Mutations in a minibinder against a DUF3299 domain-containing protein

The target was a DUF3299 domain-containing protein from Betaproteobacteria bacterium.

Target sequence: MRRGLLALSLLPTAIALLKSPSALSQSQSKVRDLSWDDLIPADWKPEKLLEGMNFALLQDGDPRANEAMAKLRELWDKAPAVNSLHGQHIRLPGFVAPLERSAKGISEFLLVPYFGACIHSPPPPANQIVHVISTEPISEKTAQAAVWVSGRLDVVRFESALGVSGYRMPQSKVQVYQGKKN

Starting binder sequence: MDDEEIFIVKLSDGRTGITEKKDGIYNFYILLKDGKLIKLDIQMPPEIHDDEEVIRFMKRFAFFIALFQ

Computed backbone of the complex, before any changes:
């Protein structure tokens, strides 16, 4: 007769795996700051395309110069784009060559790497011109300054009166470039 | 006094190019075979370009710009 039961029942609490994967899915991709050099395909070498040309004739006003300059213009207008940049969200600094003006300002322009391109000097190669459509019109004062253009970059050939672009930024934000502060 | 920089650049057509960085702006010249300098009608502010990018631009494209000037 008797004894003794010591039943200490510790119920094991099954702790479910509570490691949900941290949902650090990027809520928004970061904007890449590009240079104009990043827009040039690594295998495109314009210096090699020019090796057979006699540039001394081009400086003398020789009638053959007109044919050679037309061929150079065509080569520039057919300059290839970097296809892997298509659809990326970027920021690129440059200068504005307006394609249109309205009472609200400028909403469509070419972005170029140096002042006076497409206006006072010939268009650069197509891979050095971006066709920009801004979400907000920019002022004439902004268009006379260096600007940052931010948005999606597409590989799209566009022929305009001011030049041939190999890229487009179709819904872009524009701000005045104020040195390295922005 | 020391805010001016000069870069000597061999152009894609074999001529000598000169890039001057002064007062925050790059200016470009081509040395002709007779020793004369042609100034190119372009300017590139260094706030949106670095020296290496500008030198590569000069090497690749300056000859073309000069043809239309």
């Amino acid at each position: 007769m008797r004894r003794g039961l010591l039943a200490l029942s510790l119920l094991p609490t099954a702790i479910a795996l509570l490691k949900s994967p941290s949902a650090l899915s990027q809520s928004q991709s970061k904007v890449r700051d590009l240079s104009w050099d990043d827009l040039i395909p690594a295998d495109w070498k314009p210096e090699k395309l020019l090796e057979g040309m006699n540039f001394a004739l081009l400086q003398d006003g020789d009638p053959r110069a007109n044919e050679a300059m037309a061929k150079l213009r065509e080569l520039w207008d057919k300059a290839p784009a970097v296809n892997s940049l298509h659809g990326q969200h970027i920021r690129l600094p440059g200068f504005v060559a307006p394609l249109e003006r309205s009472a609200k300002g400028i909403s469509e322009f070419l972005l170029v790497p140096y002042f006076g391109a497409c206006i006072h000097s010939p268009p650069p190669p197509a891979n050095q011109i971006v066709h920009v459509i801004s979400t907000e019109p920019i002022s004439e004062k902004t268009a006379q300054a260096a600007v940052w253009v931010s948005g999606r970059l597409d590989v799209v050939r566009f022929e305009s009166a001011l030049g041939v672009s190999g890229y487009r930024m179709p819904q872009s934000k524009v701000q005045v470039y104020q040195g390295k502060k922005n | 006094m020391d805010d001016e920089e000069i870069f000597i650049v061999k152009l894609s057509d074999g001529r000598t190019g000169i890039t001057e960085k002064k007062d925050g702006i790059y200016n470009f010249y081509i040395l002709l075979k007779d020793g004369k300098l042609i100034k190119l009608d372009i300017q590139m502010p260094p706030e949106i370009h670095d020296d290496e990018e500008v030198i590569r631009f000069m090497k690749r494209f300056a000859f073309f710009i000069a043809l239309f000037q």

All structures and binding outcomes here were predicted from models of the interface rather than measured.

(1) With binder mutations K10E, P45R, H49F and F63L, predicted affinity increased. In a loop, F49 traded histidine's hydrogen bond to the target's P113 backbone for packing against W36, while still touching P113. In the helix, L63 kept target L50 and F55 but released L72 and W76, and binder F68 gained L72 and R73. Loop residue 45 still met target F95, and strand residue 10 had no lasting contact. Better nonpolar packing may explain the gain, though no mutation was isolated. This variant became the baseline.

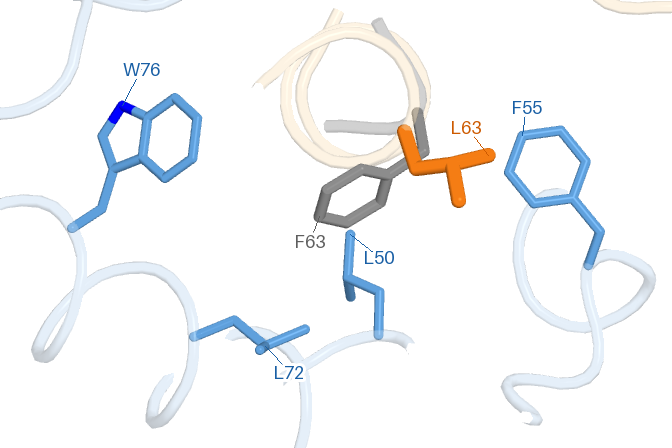
F63L beside target L50, F55, L72 and W76, with the old side chain gray, the new one orange and target residues blue. In every panel, a dashed line is a polar contact in that particular model; a bond that most other predictions lack is treated as absent in the text.

(2) I30L with F61I decreased predicted affinity sharply. Strand position 30 lay outside the interface. Helix residue F61 had reached target I40, W44, P46, W76, P125 and Q128, whereas isoleucine retained only P125. The smaller, branched side chain probably could not fill this largely nonpolar pocket.

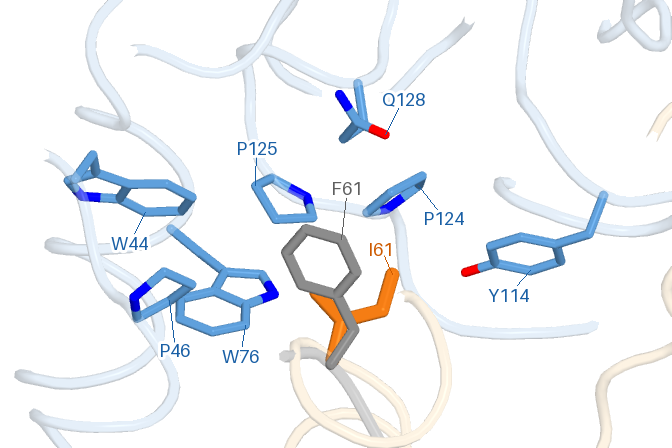
F61I with target W44, P46, W76, P125 and Q128.

(3) D41R and R60E brought a large decrease in predicted affinity, and the complex could not be modeled reliably. Loop residue D41 had only grazed the target. Helix residue R60 had formed a salt bridge with target D37 and lain against I40 and P46, so reversing its charge plausibly replaced attraction with repulsion.

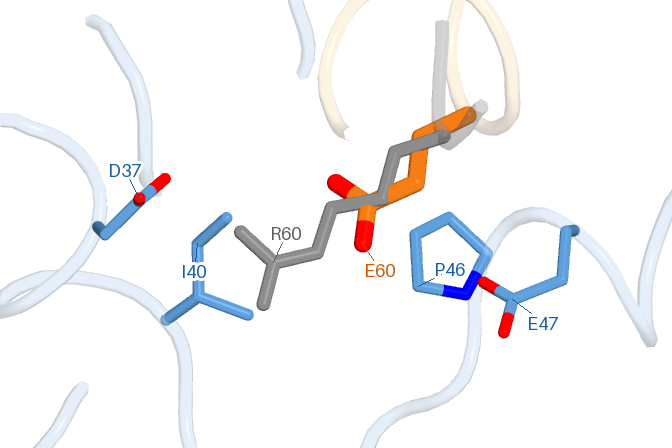
R60E with target D37, I40, P46 and E47.

(4) For F57M, R60A, F68N and Q69M together, predicted affinity decreased steeply, leaving no dependable binding arrangement. In the baseline helix, F57 had contacted target Y114, R60 had paired with D37, and F68 had covered M69, L72, R73 and P122. The binder's terminal Q69 was peripheral. Removing two aromatic rings and a salt bridge at once obscured which mattered most.

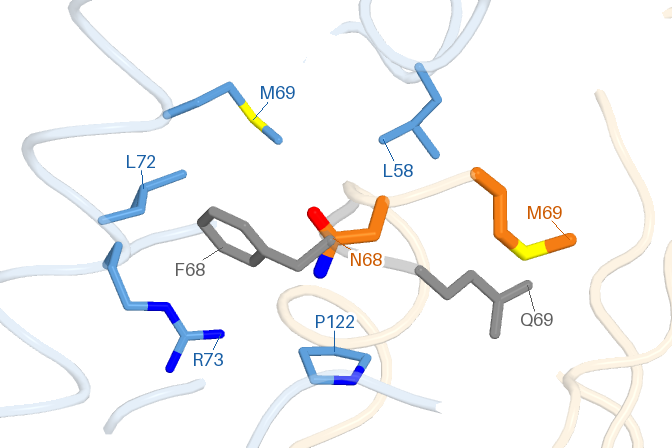
F68N and Q69M, overlaid on the earlier design's pose, with target L58, M69, L72, R73 and P122.

(5) D3E left predicted affinity essentially unchanged. This loop position near the binder's N-terminus kept its charge and made no persistent target contact in either form. The mutation was not carried forward.

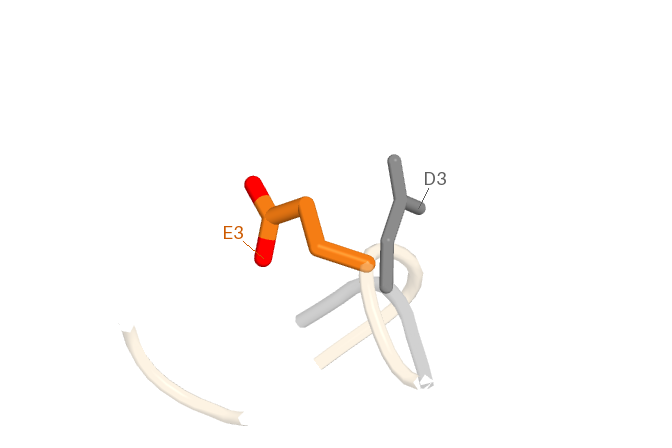
D3E, with no target residue near enough to draw.

(6) Predicted affinity increased with R15S and F64I. In the helix, I64 preserved phenylalanine's contacts with target L50, L72 and W76 and added P46, suggesting that a compact aliphatic group fitted well. Strand residue 15 lost its contact with target F55, which binder I38 now touched, and binder F68 gained W76. Either mutation could have contributed, and both entered the baseline.

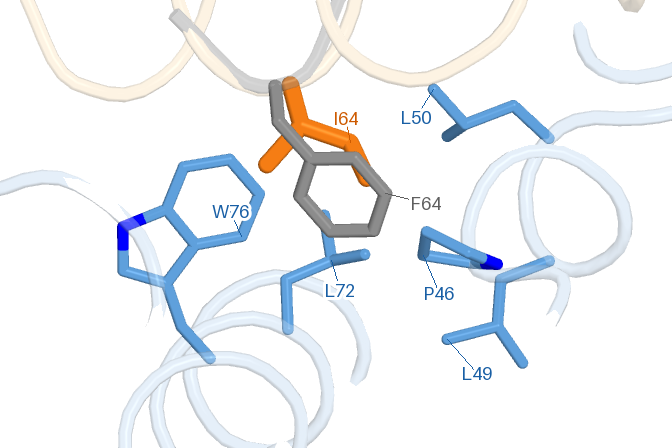
F64I with target P46, L49, L50, L72 and W76.

(7) Combining the loop mutations I42V and F49L decreased predicted affinity. V42 still rested on target Y114, now joined by binder M44. L49, however, lost target P113 and only brushed W36. Loss of the ring spanning those two residues was the likelier cause.

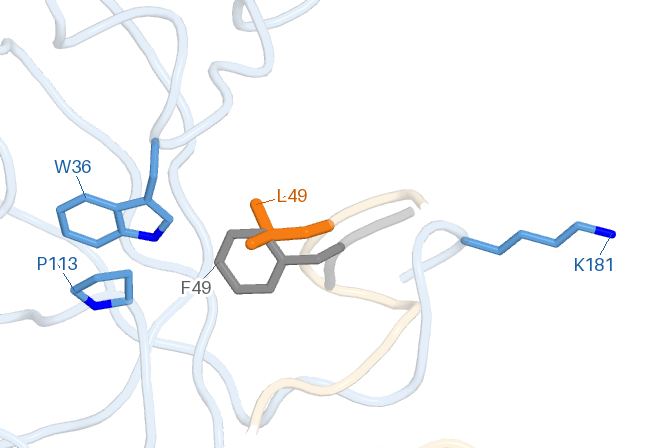
F49L with target W36, P113 and K181.

(8) The variant carrying E47R and R60Q showed decreased predicted affinity. Binder loop residue 47 kept its backbone hydrogen bond to target Y177 but stopped packing against it. Neutral Q60 retained target P46 while losing I40 and the D37 salt bridge, again suggesting that the charge pair mattered.

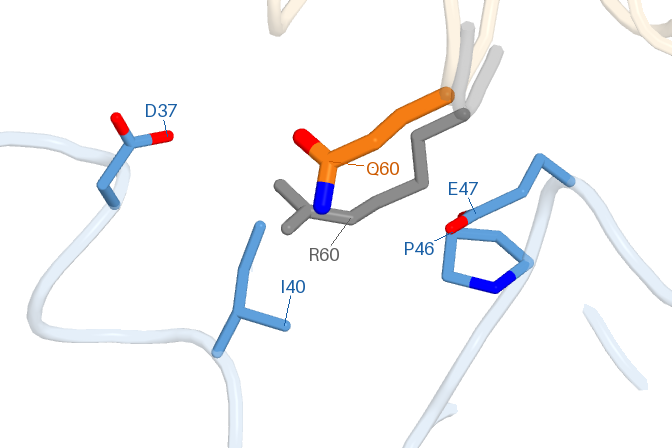
R60Q with target D37, I40, P46 and E47.

(9) I48D plus F68Q decreased predicted affinity greatly, and no credible complex emerged. Loop residue I48 had sat against target P93, F95 and Y177, and helix residue F68 against M69, L72, R73, W76 and P122. Both mutations put polar groups on largely hydrophobic surfaces, where shedding water was probably costly.

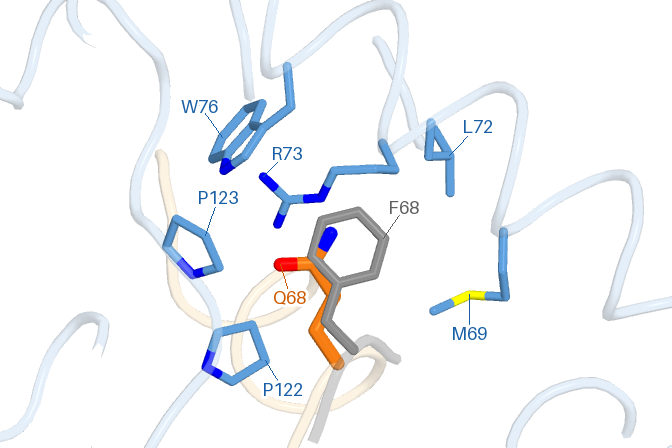
F68Q with target M69, L72, R73, W76 and P122.

(10) A large decrease in predicted affinity followed the helix mutations R60G and I64M. G60 lost the salt bridge to target D37 and the packing on I40, and scarcely reached P46. M64 held target L50, L72 and W76 but lost P46. Glycine may also have destabilized the helix.

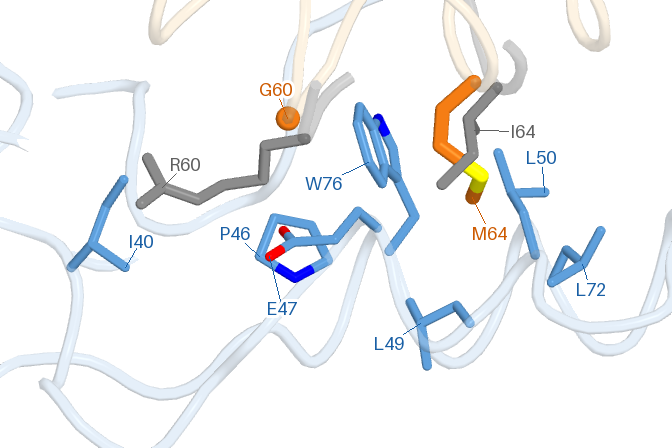
I64M and R60G with target I40, P46, L50, L72 and W76.

(11) E47D alone increased predicted affinity. The shorter loop residue kept its charge and its backbone hydrogen bond to target Y177 but no longer packed on that residue, and binder I38 lost target F55. These contacts did not account for the gain. The baseline adopted D47.

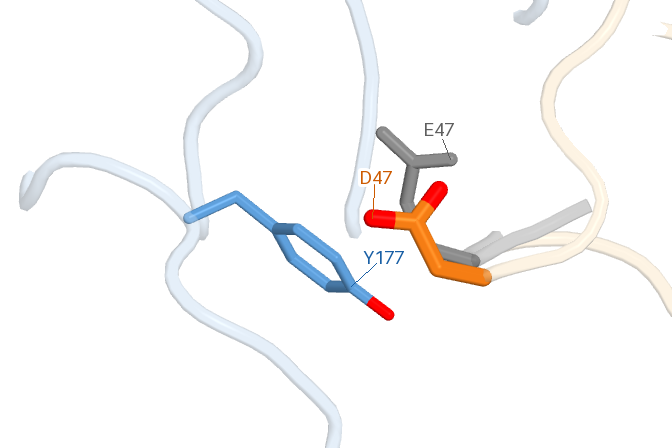
E47D beside target Y177.

(12) Predicted affinity decreased with the single mutation F68Y. At the helix end, tyrosine kept target M69, R73 and P122 and formed a hydrogen bond to the R73 backbone, but lost L72 and W76. The new polar contact apparently did not repay the lost hydrophobic packing.

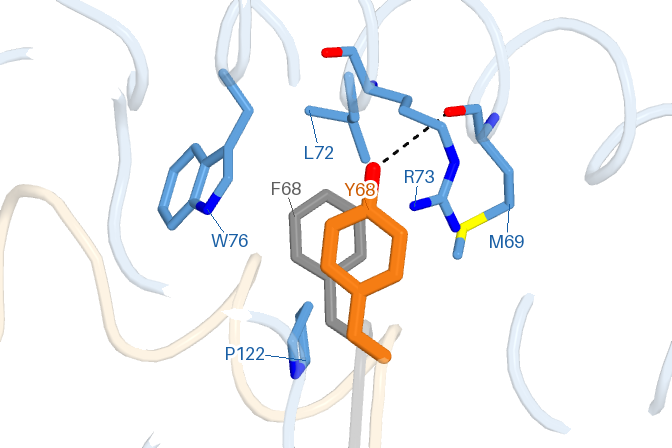
F68Y with target M69, L72, R73, W76 and P122.

(13) Together, I42V, I48V, E53R and R60K decreased predicted affinity. In the loop, V42 retained target Y114, but V48 lost F95 and a backbone hydrogen bond to K180. In the helix, R53 removed a like-charge pairing with target D37 and touched S35. K60 kept I40 but formed no salt bridge, so positive charge alone did not reproduce arginine's contact. The individual effects could not be separated.

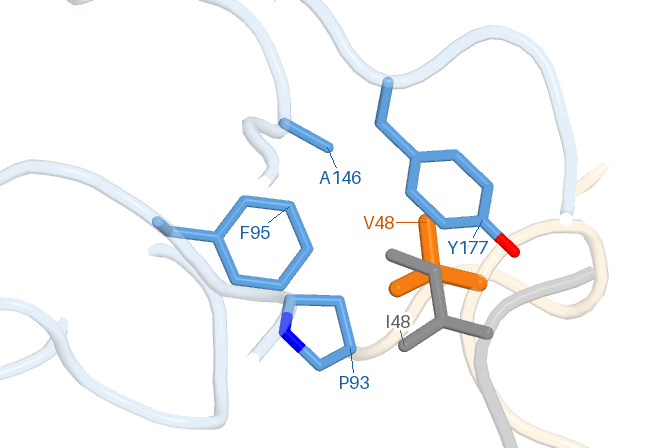
I48V with target P93, F95, A146 and Y177.

(14) With D47L, F49L, L63S and L67I, predicted affinity decreased markedly. In the loop, L47 kept the backbone hydrogen bond to target Y177 and packed on it, whereas L49 lost W36 and P113. In the helix, S63 lost target L50, while I67 preserved L50, F55, L58 and M69. The reduced hydrophobic coverage at binder positions 49 and 63 was the likeliest explanation.

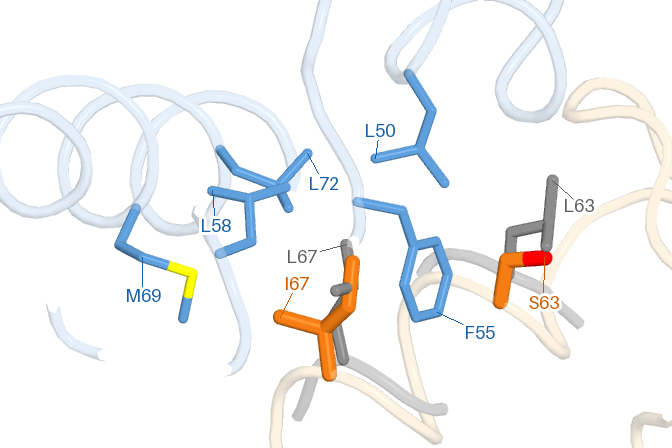
L67I and L63S with target L50, F55, L58, M69 and L72.

(15) D47E, F49Y, R56S and L63E produced a large decrease in predicted affinity, with no reliable placement of the binder. In the loop, D47E reversed an earlier gain, and F49Y added a hydroxyl to the ring facing target W36 and P113. In the helix, R56S removed a second salt bridge to target D37, and L63E put a charge where leucine had met L50 and F55. Any of these could have contributed.

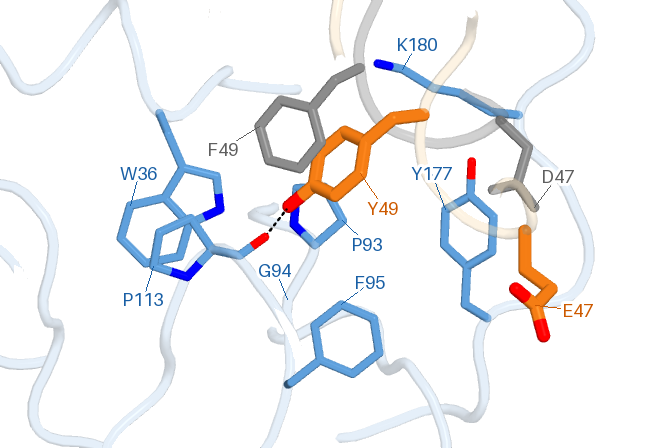
F49Y and D47E with target W36, F95, P113, Y177 and K180.

Variant 11 was the best design overall, carrying K10E, R15S, P45R, E47D, H49F, F63L and F64I. Its interface was modeled with confidence, and its predicted affinity was far above that of the starting binder.

Final binder sequence: MDDEEIFIVELSDGSTGITEKKDGIYNFYILLKDGKLIKLDIQMRPDIFDDEEVIRFMKRFALIIALFQ

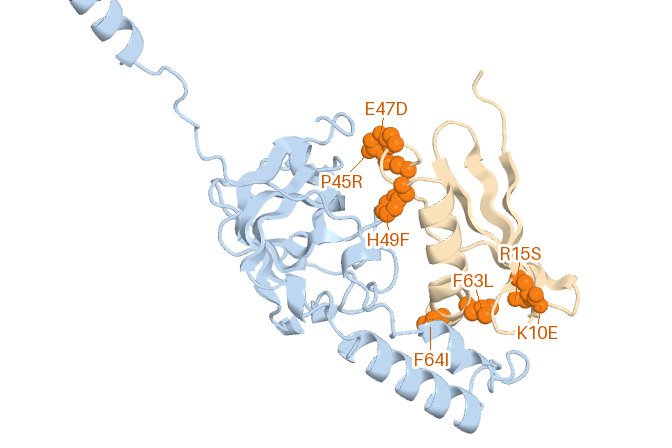
The final complex, with the target pale blue, the binder pale orange and side chains differing from the start as orange spheres.

The predictions favored a hydrophobic binder helix, with phenylalanine at 61 in the target's W44/W76/P125 pocket, phenylalanine at 68 against L72 and W76, and aliphatic residues at 63, 64 and 67 along L50 and its neighbors. Arginines at binder positions 56 and 60 complemented target D37, and every variant replacing either had lower predicted affinity. In the binder loop, the predictions favored aspartate at 47, isoleucine at 48 against target P93, F95 and Y177, and phenylalanine at 49 against W36 and P113.

They disfavored polar groups at binder positions 48, 63 and 68, even one added hydroxyl at 68, and smaller aliphatic replacements for the rings at 49 and 61. Only the preferences at 47 and 68 were shown by single mutations, and the rest were inferred from combinations.